Mutating a nanobody against a cold-shock protein

The target is a cold-shock protein from Dermacoccaceae: MTHHTQASVHRFDEAAFTGELITDAGRVLPFDADAFARSGLRTLRVGQRLNVDHGPDGIRRLWIEGIGTGQQIR

The starting binder is this nanobody, numbered sequentially along its chain: EVQLVESGGGLVQPGGSLRLSCVGSGRISSFIFMGWYRQAPGQEPEFLARILSDGLTFYADSVKGRFTISRDLAKSTVYLQMDYLKPEDTAVYYCNALSRSGPRAAWGQGTQVTVSS

Here is the predicted structure of the unmutated complex.
Amino acid sequence: MTHHTQASVHRFDEAAFTGELITDAGRVLPFDADAFARSGLRTLRVGQRLNVDHGPDGIRRLWIEGIGTGQQIR
Amino acid sequence: EVQLVESGGGLVQPGGSLRLSCVGSGRISSFIFMGWYRQAPGQEPEFLARILSDGLTFYADSVKGRFTISRDLAKSTVYLQMDYLKPEDTAVYYCNALSRSGPRAAWGQGTQVTVSS
Repeated sequence: MTHHTQASVHRFDEAAFTGELITDAGRVLPFDADAFARSGLRTLRVGQRLNVDHGPDGIRRLWIEGIGTGQQIR
Repeated sequence: EVQLVESGGGLVQPGGSLRLSCVGSGRISSFIFMGWYRQAPGQEPEFLARILSDGLTFYADSVKGRFTISRDLAKSTVYLQMDYLKPEDTAVYYCNALSRSGPRAAWGQGTQVTVSS
């Protein structure tokens, strides 16, 4: 069973970089600034579509295809 | 109580390089990320680069390969090395940081970068 789903941004706090997503099934998923920061996205808008991986502890990853590949710094 | 100050901006010819610095003041106990954005007149702010507390970095496609984010934790400083500058890189460059102890990101005042022949 995959935990991958699509969701829309329900709320985004641009000062704190936190917010909520709502899945197509209607589930509201909060995300913290760490999850946002790891997405590589510059900002989010209410209604923006995202891919989401989530687990029991909340959102593990949110992304748009082709954006957010990280690089390790020495 | 964290304040950020950018420096290193200026006028440079196309193909040139600049290194921006962002120095934090106050007490920084930890951060989730530090990063760089820019805004040109009449345009929305553009994300450039971000470095997370574990050292993972992200870059916008528009600057990948030309810009390098780095940091010196002992100096509370994040850097943006900008190479092969183009006129479209002209903008005010801002750094930001989000600490785990504060509810809001801190932003610097901005430093102007102008790329013109």

All structures and outcomes here are computed predictions, not experimental measurements.

Problem 1. The binder's T57 hydrogen-bonds to target Q71 and touches I73, while its F58 lies against target R38, G40 and G68 to G70. Where does T57V/F58W land relative to the starting design?

Solution. Above it in the prediction, becoming the running best. V57 keeps the backbone bond to Q71 but loses the side-chain one. W58 adds target S39 and I67 and hydrogen-bonds to the R38 backbone. Its larger ring and NH donor plausibly help, though neither mutation is tested alone.

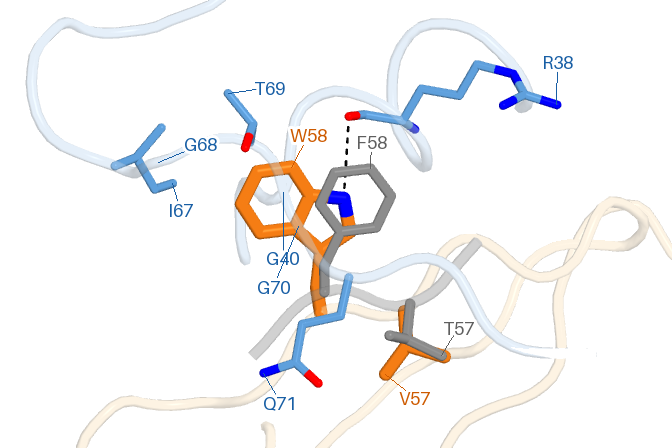
T57V/F58W near target R38, G40 and I67 to Q71, with old side chains gray, new ones orange and target residues blue. Throughout, dashed lines are the polar contacts of just the one model drawn; the text follows the consensus of the predictions, so the two can differ.

Problem 2. Binder Y59 rests on target Q71, and binder L98 grazes target A16, F17 and A33. Would Y59F/L98M strengthen the binder's grip?

Solution. Yes, predicted binding strengthens, and both mutations carry forward. F59 only brushes Q71, M98 settles against A16, and binder R71 gains a hydrogen bond to the target's R74 backbone. Flexible methionine may fit this surface better than branched leucine.

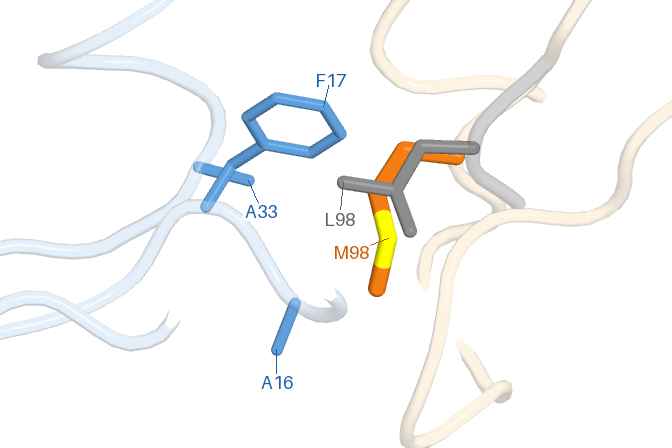
L98M beside target A16, F17 and A33.

Problem 3. Binder D54 forms a salt bridge with target R38 and a backbone hydrogen bond to Q72, while binder G55 pairs backbones with target I73. How should D54S/G55D rank against the running best?

Solution. Far below it in predicted binding. Both backbone bonds survive and D55 touches I73, but the salt bridge goes, as do the hydrogen bonds from binder W58 and R71. A negative charge one position along apparently cannot replace D54.

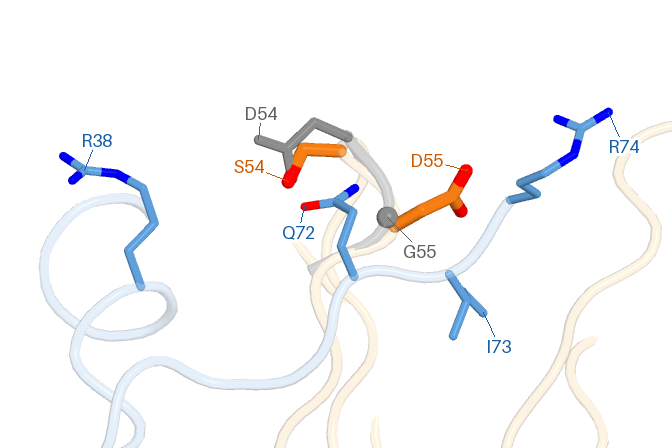
D54S/G55D with target R38, Q72, I73 and R74.

Problem 4. Binder F33 sits against target F17 and A37, and binder N96 skims F17. Where does F33L/N96G land relative to the running best?

Solution. Far below it, with no reliable complex predicted. Leucine may miss the aromatic contact with F17, or glycine may loosen the base of the binder's CDR3 loop.

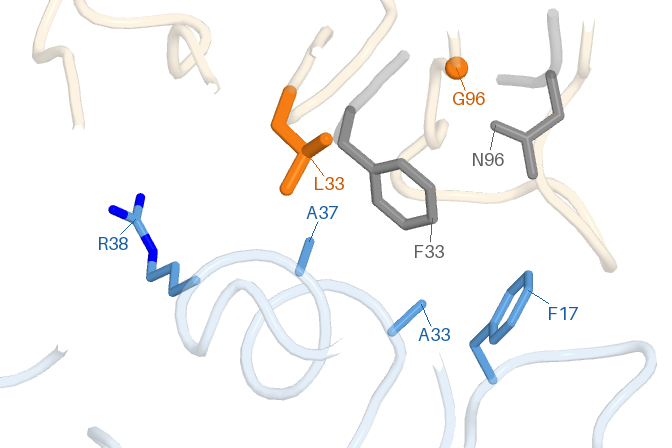
F33L/N96G with target F17, A33, A37 and R38.

Problem 5. Binder V57 pairs backbones with target Q71 and touches I73, while binder M98 meets target A16. Would V57T/M98D tighten the grip?

Solution. No, the predicted grip is far weaker, and the binder's placement is uncertain. Threonine restores the starting residue, so the likelier cost is stripping water from a charged aspartate beside nonpolar A16.

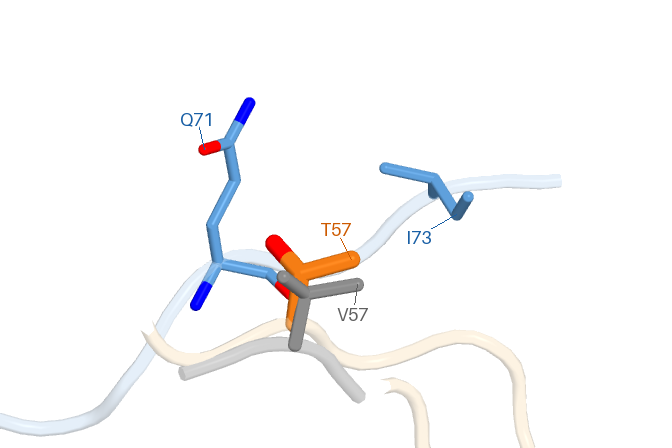
V57T overlaid on the earlier design's pose, near target Q71 and I73.

Problem 6. Binder L56 contacts target R38 and G70, next to binder V57 on target Q71 and I73. How should L56T/V57I rank against the running best?

Solution. Far below, without a dependable modelled pose. Threonine may be too short and polar to replace leucine, although the extra bulk at 57 could also matter.

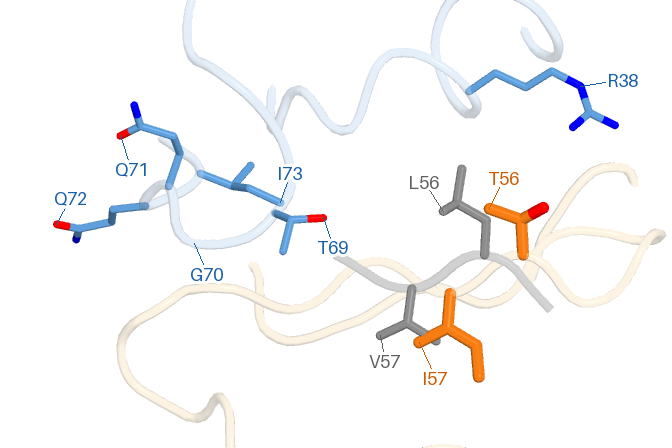
L56T/V57I beside target R38 and T69 to I73.

Problem 7. Binder V57 holds target Q71 and I73, while binder F59 hardly reaches Q71. Where does V57T/F59L land relative to the running best?

Solution. On par in the prediction, so the running best stays. T57 regains its extra hydrogen bond to the Q71 backbone, and L59 makes no lasting contact. Position 57 seems to accept either of these similarly shaped residues, and 59 appears not to need a ring.

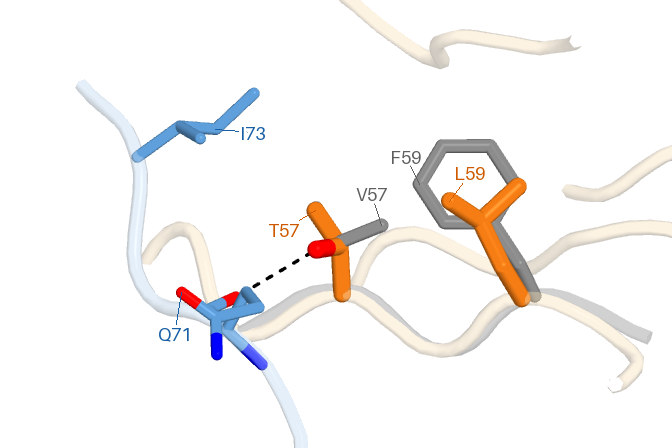
V57T/F59L with target Q71 and I73.

Problem 8. Binder L56 lies on target R38 and G70, and binder V57 on target Q71 and I73. Would L56I/V57D strengthen binding?

Solution. No, predicted binding weakens greatly. I56 merely grazes R38, D57 scarcely meets I73, and binder I51, D54 and G55 lose contacts with target Q72 and I73. Altered branching at 56 or a charge beside I73 probably disturbs this whole stretch.

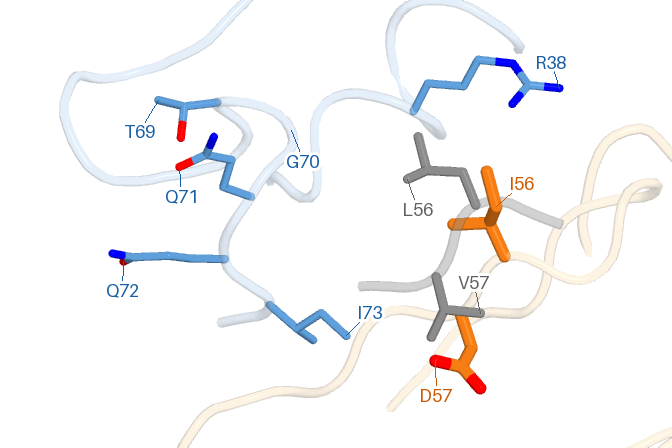
L56I/V57D against target R38 and T69 to I73.

Problem 9. Binder I32 touches target A33 and D34, and binder N96 just reaches target F17. How should I32V/N96R rank against the running best?

Solution. Above it in predicted binding, and both mutations are kept. V32 retains the same partners, while R96 now lies against F17. Arginine's long chain and flat cationic tip suit an aromatic ring, which may explain the gain, though V32 could contribute.

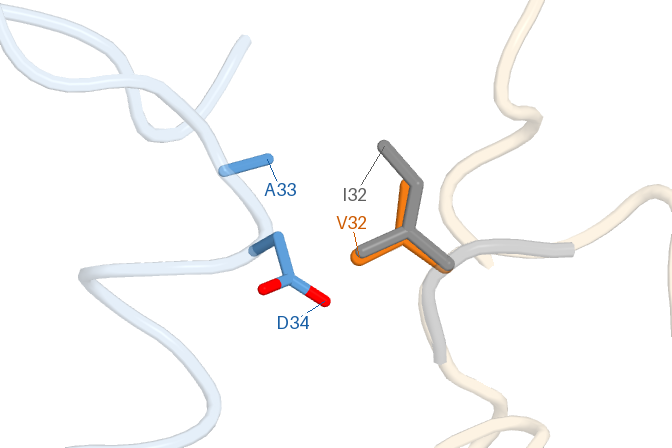
I32V beside target A33 and D34.

Problem 10. Binder R50 touches target A37 and hydrogen-bonds to the L41 backbone, while binder F59 brushes target Q71. Where does R50H/F59V land relative to the running best?

Solution. Far below it, with no convincing complex predicted. Since position 59 tolerates leucine, suspicion falls on histidine, which is probably too short to reach L41.

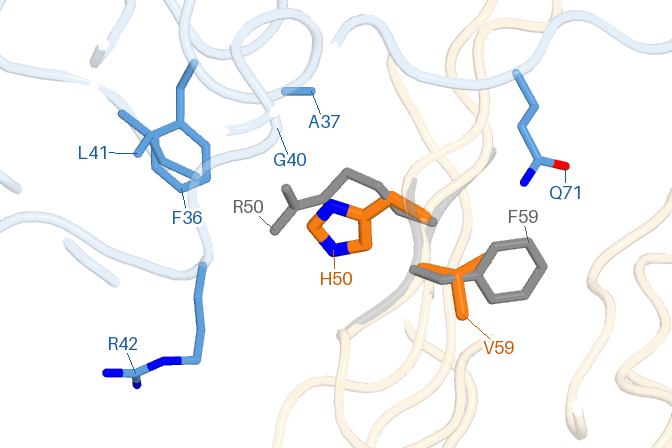
R50H/F59V overlaid on the earlier design's pose, near target A37, L41 and Q71.

Problem 11. Binder D54 bonds with target R38 and Q72, and binder R104 rests on target A15. Would D54W/R104W improve the grip?

Solution. No, the expected grip is much weaker, and no trustworthy pose emerges. Tryptophan cannot form the salt bridge to R38, and two bulky rings may be hard to accommodate.

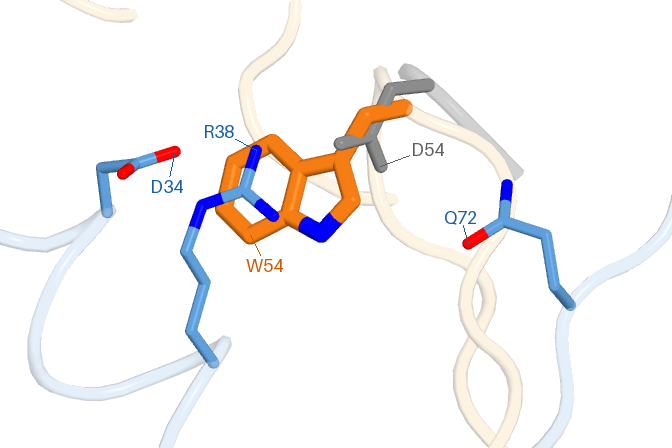
D54W overlaid on the earlier design's pose, near target D34, R38 and Q72.

Problem 12. Binder G55 pairs backbones with target I73, and binder L56 covers target R38 and G70. How should G55E/L56D rank against the running best?

Solution. Far below, and the prediction leaves the binding arrangement unresolved. Three consecutive acids at 54 to 56 may repel one another, while glycine's flexibility and leucine's nonpolar surface are both lost.

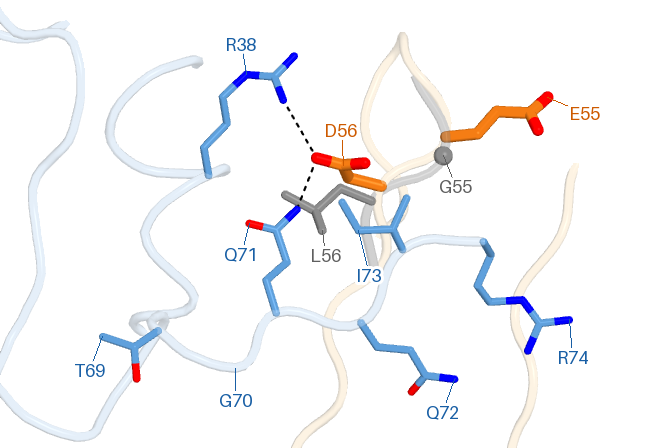
G55E/L56D with target R38 and T69 to R74.

Problem 13. Binder G55 meets target I73 through its backbone, and binder P103 skims target A16. Where does G55L/P103I land relative to the running best?

Solution. Far below it in the prediction, despite new contacts. L55 touches target I73 and R74, and CDR3 gains interactions, including a salt bridge from binder R100 to target D32. However, I103 has no stable partner, binder I51 leaves I73, and binder W58 and R71 lose hydrogen bonds. A side chain at 55 may displace more valuable contacts than it adds.

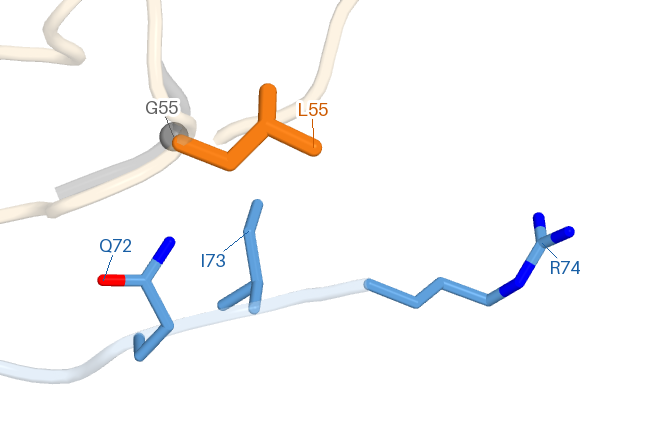
G55L beside target Q72, I73 and R74.

Problem 14. Binder L52 nestles against target A37 and R38, while binder D54 bonds with R38 and Q72. Would L52Y/D54Y strengthen binding?

Solution. No, predicted binding falls sharply, with no reliable pose. The salt bridge is again impossible, and tyrosine at 52 may crowd the target's helix.

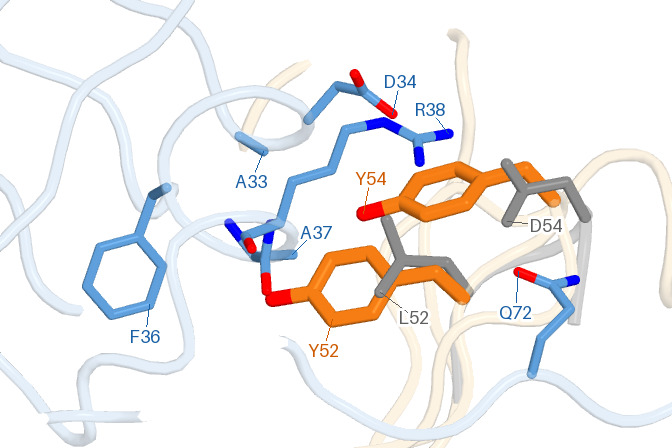
L52Y/D54Y overlaid on the earlier design's pose, near target A37, R38 and Q72.

Problem 15. Binder R96 and A105 both touch target F17, and A105 also pairs backbones with target A15. How should R96M/A105D rank against the running best?

Solution. Far below, with the modelled placement in doubt. Aspartate probably suits the face of F17 poorly, and methionine lacks arginine's cationic attraction to the ring.

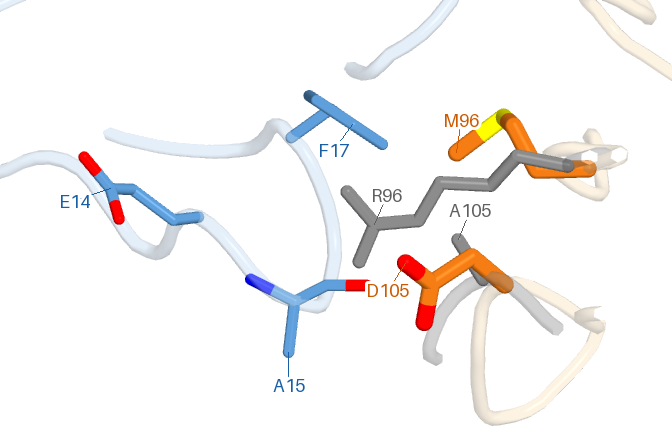
R96M/A105D overlaid on the earlier design's pose, near target E14, A15 and F17.

Problem 16. Binder L52 contacts target A37 and R38, and binder L56 contacts R38 and G70. Where does L52Y/L56Q land relative to the running best?

Solution. Far below it, without a credible predicted complex. One leucine becomes bulkier and the other polar, and either change could spoil the fit around R38.

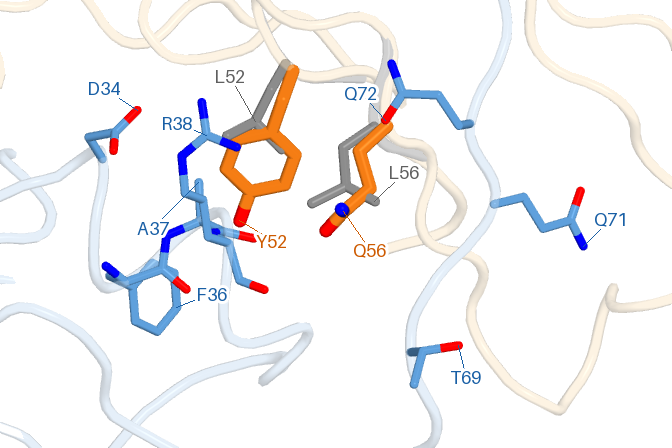
L52Y/L56Q overlaid on the earlier design's pose, near target A37, R38 and Q71.

Problem 17. Binder F33 leans on target F17 and A37, and binder L52 on A37 and R38. Would F33M/L52D tighten the grip?

Solution. No, the computed grip is far weaker, and no dependable pose is found. Removing a ring and adding a charge likely disrupts the nonpolar cover over A37.

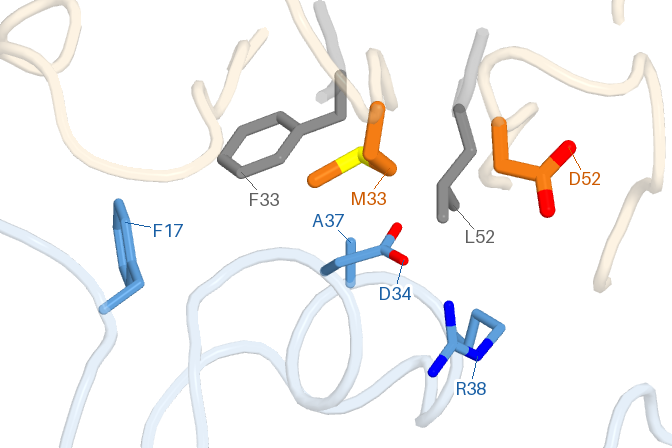
F33M/L52D with target F17, D34, A37 and R38.

The best design comes from trial 9, carries I32V/T57V/F58W/Y59F/N96R/L98M, and is predicted to bind far better than the start, with a confidently modelled interface: EVQLVESGGGLVQPGGSLRLSCVGSGRISSFVFMGWYRQAPGQEPEFLARILSDGLVWFADSVKGRFTISRDLAKSTVYLQMDYLKPEDTAVYYCRAMSRSGPRAAWGQGTQVTVSS

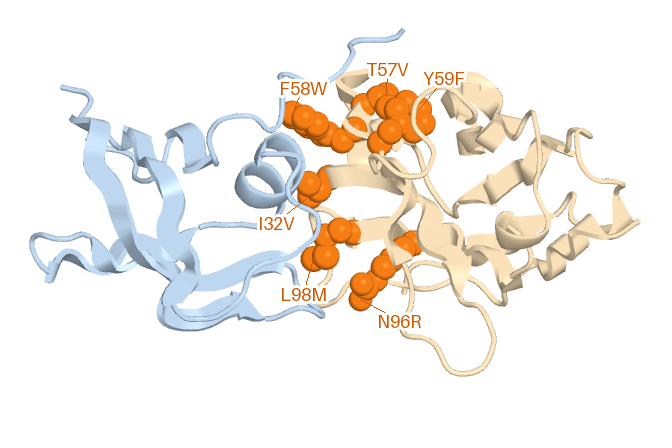
The final complex, with the target pale blue, the binder pale orange and side chains that differ from the start as orange spheres.

Because mutations come in pairs, preferences at single positions remain inferences. Around target R38, the predictions favor a binder with aspartate at 54, leucines at 52 and 56, and tryptophan at 58. Along target Q71 to I73, they favor backbone pairing through glycine at 55 and valine or threonine at 57, while binder R50 supplies a long donor to the target's L41 backbone.

At target A15 to F17, they favor an aromatic ring at binder position 33, arginine at 96, methionine at 98 and a small alanine at 105. Binder positions 32 and 59 tolerate somewhat smaller nonpolar residues. The predictions argue against removing the acid at 54, adding a side chain at 55, replacing the leucines at 52 and 56, or putting acids on the nonpolar contacts at 57, 98 and 105.